# Changing a minibinder against a GCN5-related N-acetyltransferase

The target was a bacterial GCN5-related N-acetyltransferase.

Target sequence: MMEWHWLPFQELSTVQLYAAMQLRQRVFVLEQTCVFQDADGIDLHSWHGLGYLPNGELGAYARIVPPGQAFHLPSIGRVVTAPELRGKSAGYELMQQAMAQTARLFPGHDVKIGAQAHLQRFYSRFGFQPVGELYDEDGISHIHMIAPAAP

Starting binder sequence: GKILSNEEQFKKYEKRLSKNPELVKEYRKYLDSINPKLKKVMKKYLDGEIKDIDEFIDAVMDVMDDELLFESDFYYILILVYVLKKIKEENQ

Modelled complex:
């Protein structure tokens, strides 16, 4: 469906970086109305997944955060799809790509995320299980989840 | 920070949507292209046949079993529920 590129921050072109930040802002700030410091410095140490539509527009994005930045485990975050792709399994494609790339970058590592609590069922399809208690982040209830390392 | 129930989070988000009519107008165009089973679940929620947001979330996941709903897909669905609510209010 989409063409995927996984790049460390230093290999992003200015256009790729702009497209990634634009899509994140469209979803988190405009659609979800979440006021927070999205560009949090972790981007500088991360691998950026860019899923391009056939027309050349960015349709999906996620970042892979190395161990020791957000958690002691590698993490997947900033997971977004363009509104034009909703209901078309773009989120599944994105997570399959992100999990596969995380396994390539950090073989043998479990993967940890912070997930919005009402979407636990969504992430469980990729082997994520909840750990710990609910916590508040930016006014939204969250829970940590861990998926075991790929065999 | 305080931990909100799913119902409290949805009501808080609905208030934010009420203050953003341009977002609501933009997303209205997607109603004609959404999965009909999903649209039916949305209407059942608005009509009270599905009682609360937790039951609604489960129903959405059940009808979309061949399509993986992602986090942003759920906010998209909530916006569309709000749009349907406003259309229903306009027709009354």
């Amino acid at each position: 469906m989409m063409e995927w590129h996984w790049l460390p921050f230093q290999e992003l072109s200015t256009v790729q970086l702009y497209a990634a930040m634009q899509l994140r802002q469209r979803v988190f700030v405009l659609e979800q109305t979440c006021v927070f410091q999205d560009a949090d410095g972790i981007d500088l140490h991360s691998w950026h997944g860019l899923g391009y539509l056939p027309n050349g527009e960015l349709g999906a994005y996620a970042r892979i955060v190395p161990p020791g930045q957000a958690f002691h485990l590698p993490s997947i975050g900033r997971v977004v799809t363009a509104p034009e792709l909703r209901g078309k399994s773009a989120g599944y494609e994105l997570m399959q790509q992100a999990m596969a790339q995380t396994a390539r970058l950090f073989p043998g590592h479990d993967v940890k995320i912070g997930a919005q609590a009402h979407l636990q069922r969504f992430y469980s399809r990729f082997g994520f299980q909840p750990v710990g208690e609910l916590y508040d982040e930016d006014g939204i209830s969250h829970i940590h989840m861990i998926a075991p390392a790929a065999p | 920070g305080k931990i909100l129930s799913n119902e409290e989070q949805f009501k808080k988000y609905e208030k934010r949507l009420s203050k953003n009519p341009e977002l609501v107008k933009e997303y209205r165009k997607y109603l004609d292209s959404i999965n009909p089973k999903l649209k039916k679940v949305m209407k059942k929620y608005l009509d009270g046949e599905i009682k609360d947001i937790d039951e609604f979330i489960d129903a959405v996941m059940d009808v979309m079993d061949d399509e993986l709903l992602f986090e942003s897909d759920f906010y998209y669905i909530l916006i569309l529920v709000y749009v349907l609510k406003k259309i229903k209010e306009e027709n009354q």

All structures and binding outcomes were computed predictions, and none was tested by experiment.

## 1. Mutant S72D

Introducing S72D into the binder increased its predicted affinity for the target. In helix 5, binder Ser72 had used only its backbone to hydrogen-bond to target Arg86. Asp72 kept that bond, packed against target Val80 and Arg86, and hydrogen-bonded to the backbone and side chain of target Thr81, which probably suited its carboxylate. Elsewhere, binder Tyr30 gained a hydrogen bond to target Glu84, while binder Arg16 lost one to the backbone of target Thr33. This mutant became the running best.

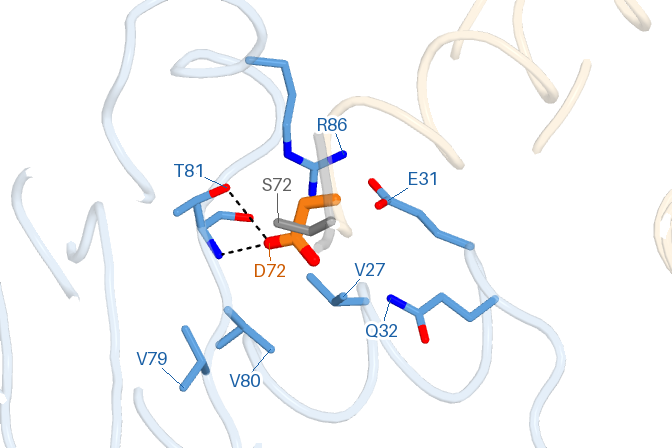
S72D, with the old side chain gray, the new one orange and target residues blue, including Val80, Thr81 and Arg86. Only one of the repeated predictions is pictured each time, with dashes for its possible hydrogen bonds; the discussion ignores those that don't recur across predictions.

## 2. Mutant I34Y

What I34Y did to predicted binding was weaken it greatly. Binder Ile34, in a loop, had made no steady target contact, whereas Tyr34 reached target Arg86. Binder Lys12 and Arg16 gained salt bridges to target Asp138, but binder Glu26 came near the like-charged target Glu84, and binder Leu23, Tyr30 and Glu71 lost contacts. The larger ring apparently shifted the interface at too high a cost.

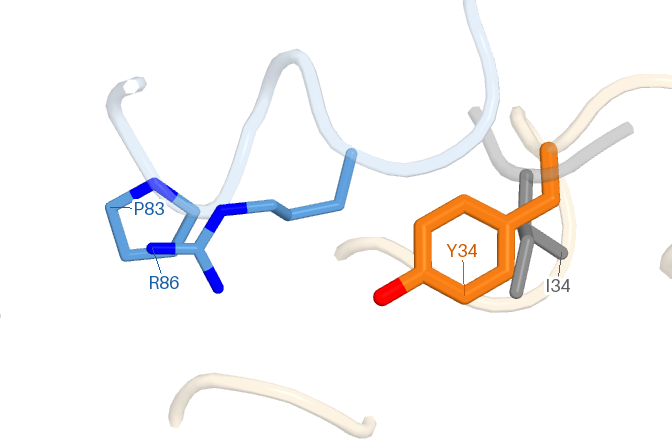
I34Y near target Pro83 and Arg86, with the old binder superimposed on the new pose.

## 3. Mutant D72T

Of the two, the running best and the D72T mutant, the better predicted binder was the running best. Binder Thr72 preserved most of the aspartate's contacts but lacked the hydrogen bond to the backbone of target Thr81. Binder Tyr30 also lost its bond to target Glu84. The serine design had lacked these same bonds, suggesting that a short hydroxyl side chain could not stand in for the carboxylate.

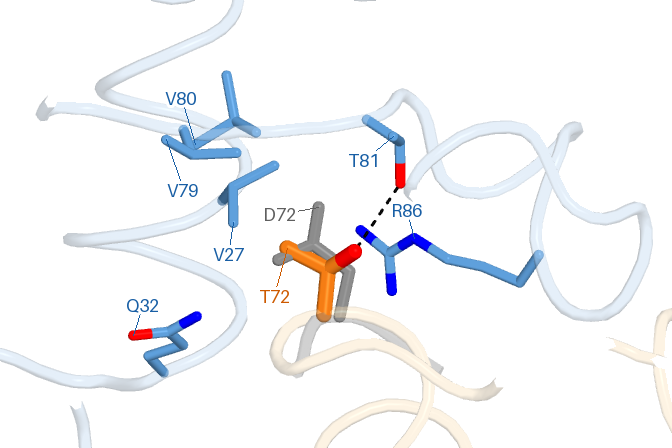
D72T among target residues including Val80, Thr81 and Arg86.

## 4. Mutant Y30W

The outcome of Y30W was a predicted loss of binding. In helix 2, binder Tyr30 had rested against target Pro83 and hydrogen-bonded to target Glu84. Trp30 merely packed against Glu84, and binder Tyr27 lost its own contact with Pro83. The bulkier indole, lacking a hydroxyl, seemed a poorer match for this surface.

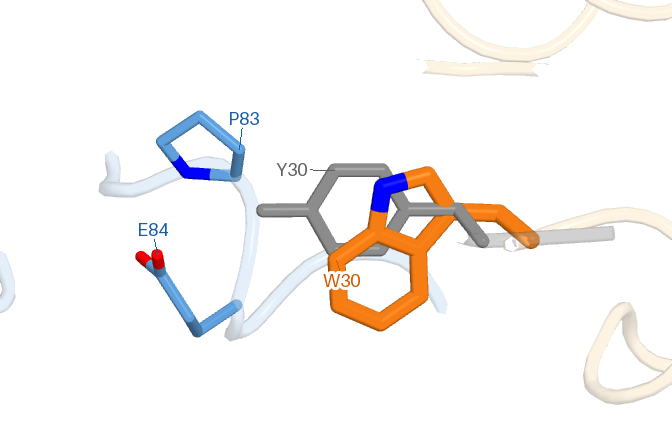
Y30W beside target Pro83 and Glu84.

## 5. Mutant N20I

N20I was highly unfavorable for predicted binding. Binder Asn20, in a loop, had only grazed target Leu30, yet the mutant could not be placed reliably on the target. So slight a contact did not explain the result; a branched, nonpolar side chain may have disturbed the loop's shape.

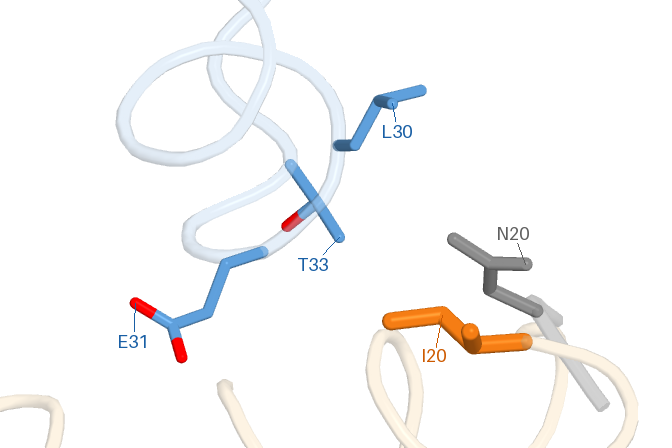
N20I near target Leu30, Glu31 and Thr33.

## 6. Mutant Y27D

Introducing Y27D sharply decreased the binder's predicted affinity. From helix 2, binder Tyr27 had hydrogen-bonded to target Arg26 and Glu31 and packed against target Glu31 and Pro83. The mutant gave no dependable bound structure. Aspartate was probably too short to span these partners and would have brought negative charge toward Glu31.

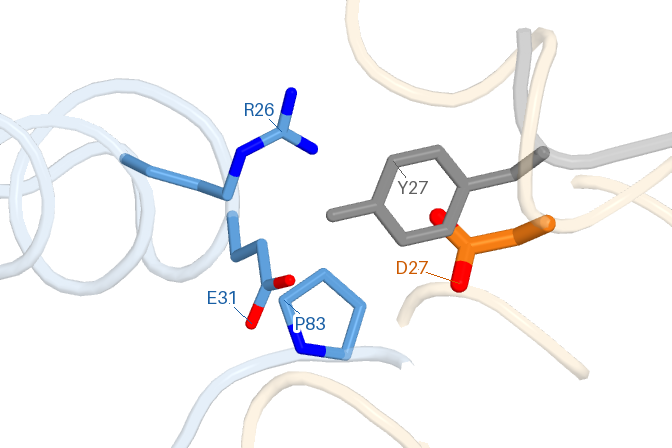
Y27D superimposed on the earlier design's pose, with target Arg26, Glu31 and Pro83.

## 7. Mutant Y76E

What Y76E did to modelled binding was weaken it severely. Binder Tyr76, in helix 5, had lain against target Arg86, and with glutamate there the binder's placement became uncertain. Although glutamate can pair with arginine, this site appeared to need the broad packing surface of the ring more than an opposite charge.

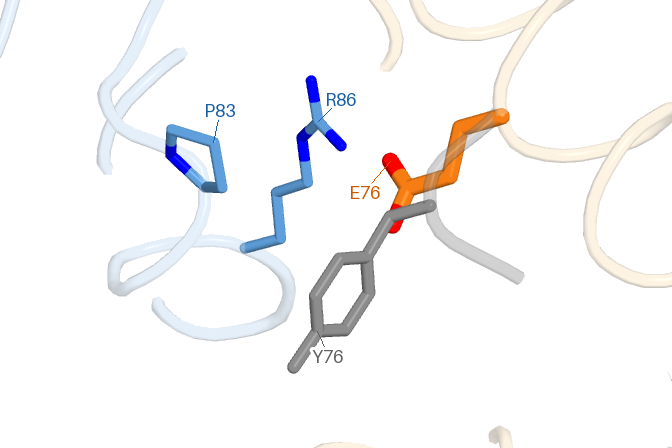
Y76E beside target Pro83 and Arg86.

## 8. Mutant L23D

Between the running best and the L23D mutant, the running best was predicted to bind far better. Binder Leu23, in helix 2, had made a hydrophobic contact with target Leu30. No convincing complex emerged with Asp23, plausibly because a carboxylate is costly to strip of water against a nonpolar partner.

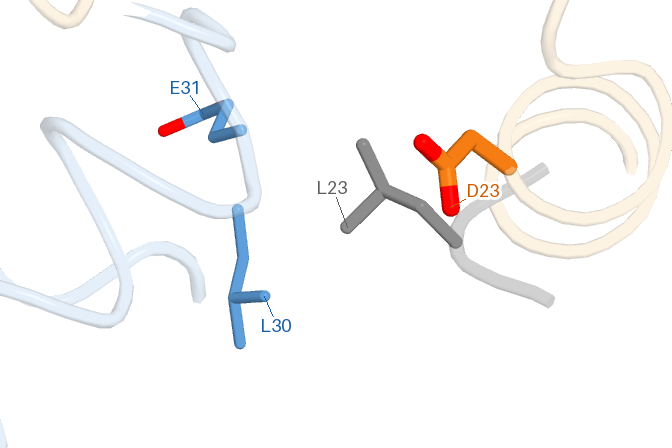
L23D beside target Leu30 and Glu31.

## 9. Mutant L68V

The outcome of L68V was no real change in predicted binding. Binder Leu68, in a loop, had touched target Tyr92, whereas Val68 met target Phe122 and Arg125. Binder Phe10 also gained contact with target His118. One packing arrangement apparently served as well as the other, and Leu68 was retained.

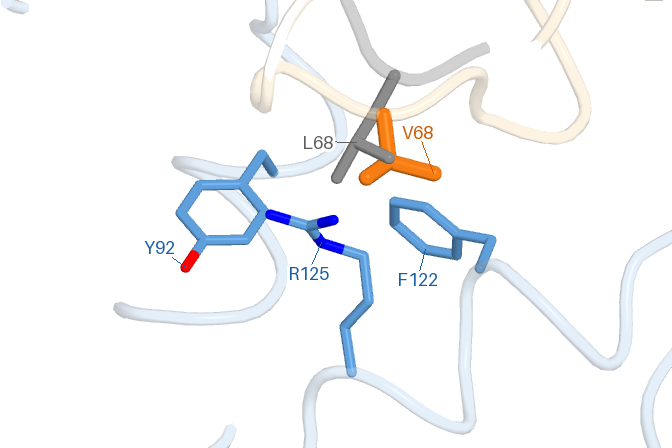
L68V with target Tyr92, Phe122 and Arg125.

## 10. Mutant E26N

E26N was unfavorable for computed binding. Binder Glu26, in helix 2, had formed a salt bridge with target Arg26, but the shorter, neutral Asn26 found no lasting partner. Binder Leu23, Tyr27 and Tyr30 also lost contacts with target Leu30, Pro83 and Glu84, respectively. The salt bridge therefore seemed to help seat the whole helix.

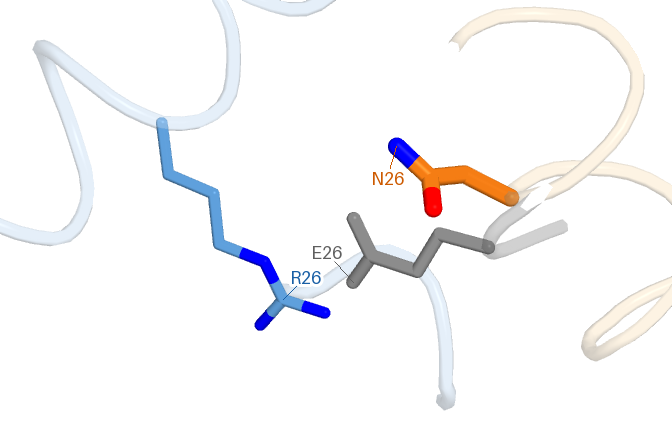
E26N beside target Arg26.

## 11. Mutant E67H

Introducing E67H left the binder's predicted affinity essentially unchanged. Binder Glu67, in helix 4, had lacked a consistent target contact, while His67 hydrogen-bonded through its backbone to target Ser89. Such a bond requires no particular side chain, and it brought no evident advantage here. Glu67 was retained.

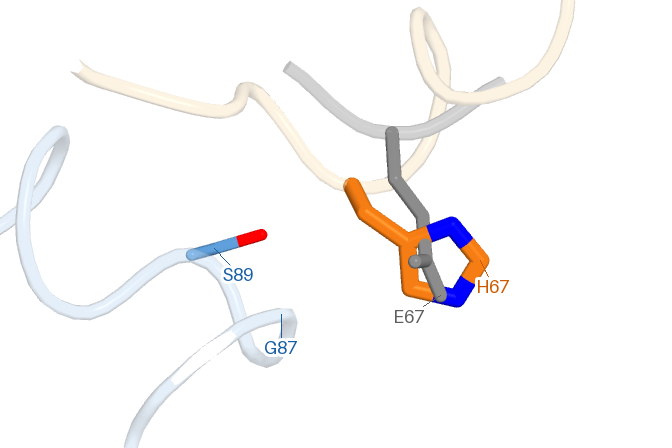
E67H near target Gly87 and Ser89.

## 12. Mutant I79L

What I79L did to predicted binding was strengthen it. In helix 5, binder Leu79 packed against target Glu31 just as Ile79 had, and binder Phe74 lost contact with target His118. The contacts thus did not explain the gain, although leucine's greater preference for helices may have contributed. I79L joined S72D in the running best.

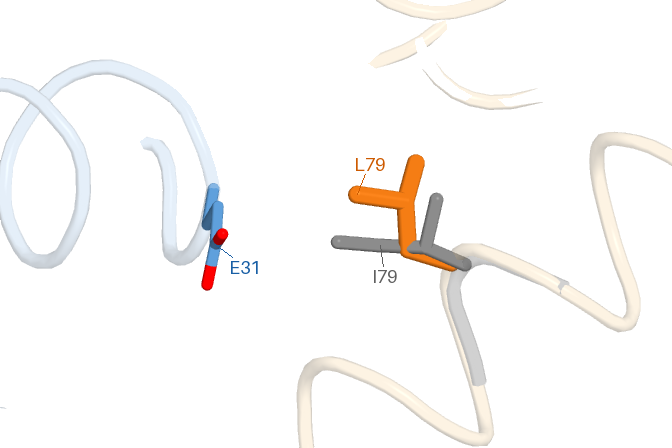
I79L beside target Glu31.

## 13. Mutant E67Y

Of the running best and the E67Y mutant, the better predicted binder was the running best. Binder Glu67 and its tyrosine replacement each only brushed target Ser89. Farther away, target Arg26 lost its salt bridge with binder Glu26 and its hydrogen bond with binder Tyr27, bonding instead to binder Tyr30. Those losses may have outweighed the gains, which included binder Gln9 packing against target Ile140.

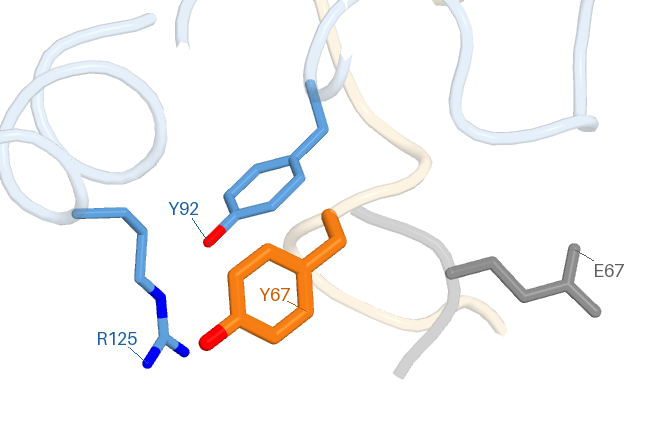
E67Y with target Tyr92 and Arg125, the old binder superimposed on the new pose.

## 14. Mutant D66G

The outcome of D66G was a loss of predicted binding. Neither Asp66 nor Gly66, in the binder's helix 4, engaged the target steadily, though binder Tyr30 lost its packing against target Glu84. The local contacts offered no explanation; glycine's flexibility may have loosened the helix.

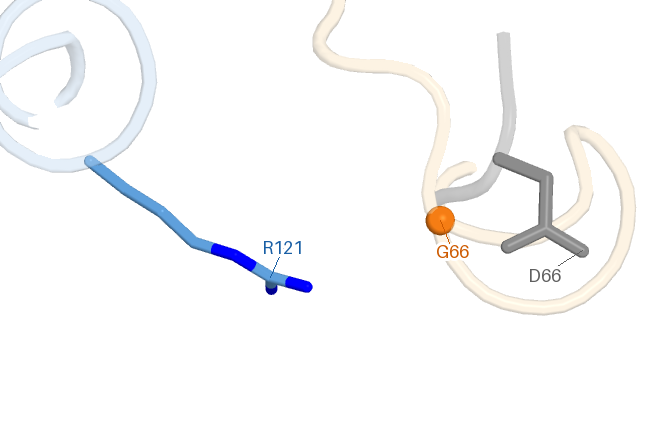
D66G with target Arg121.

## 15. Mutant M61D

M61D was favorable for predicted binding. Binder Met61, in helix 4, had no steady target contact in the running best, and neither did Asp61 in the mutant. However, binder Glu67 now packed against target Gly87 and formed a backbone-to-backbone hydrogen bond with target Ser89. The benefit was probably indirect, perhaps arising from a small shift of the helix. M61D was carried forward.

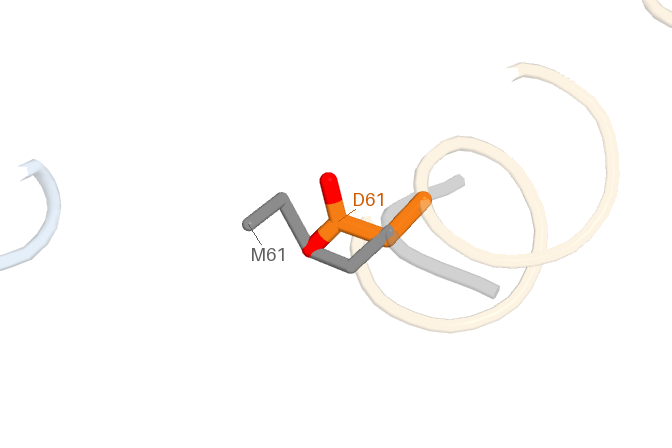
M61D, with no target residue near enough to be drawn.

## The resulting design

The overall best design was S72D+I79L+M61D. Its interface was modelled with confidence, and it was predicted to bind far better than the starting binder.

Final binder sequence: GKILSNEEQFKKYEKRLSKNPELVKEYRKYLDSINPKLKKVMKKYLDGEIKDIDEFIDAVDDVMDDELLFEDDFYYILLLVYVLKKIKEENQ

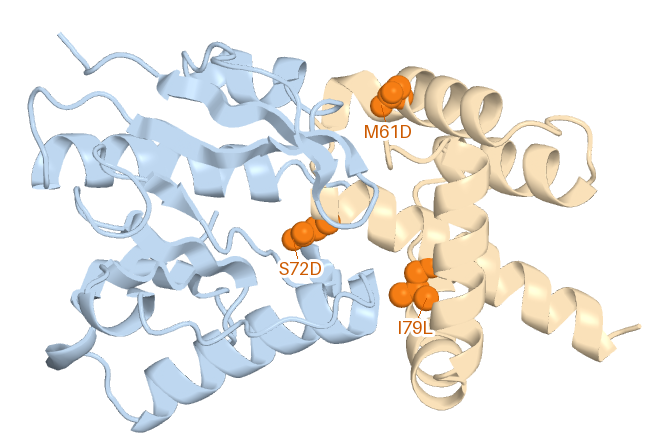
The final complex, with the target pale blue, the binder pale orange and the side chains changed by S72D+I79L+M61D as orange spheres.

## What the predictions favored

In binder helix 5, the predictions favored aspartate at position 72 to bond with target Thr81, tyrosine at 76 against target Arg86, and leucine at 79 against target Glu31. Nearby, binder Phe70 packed among target Val79, Gly91, Phe122 and Tyr123, although no mutant tested it.

In binder helix 2, they favored nonpolar Leu23 against target Leu30, acidic Glu26 opposite target Arg26, and tyrosines at 27 and 30, which combined packing against target Pro83 with hydrogen bonding. Away from direct contact, binder position 61 did better with aspartate than methionine.

The binder tolerated valine at 68 and histidine at 67. The predictions argued against acidic replacements at its packing positions 23, 27 and 76, loss of the charge at 26 or 72, and added aromatic bulk at 30, 34 or 67. They also disfavored isoleucine at 20 and glycine at 66, even though the original residues there made little or no contact with the target.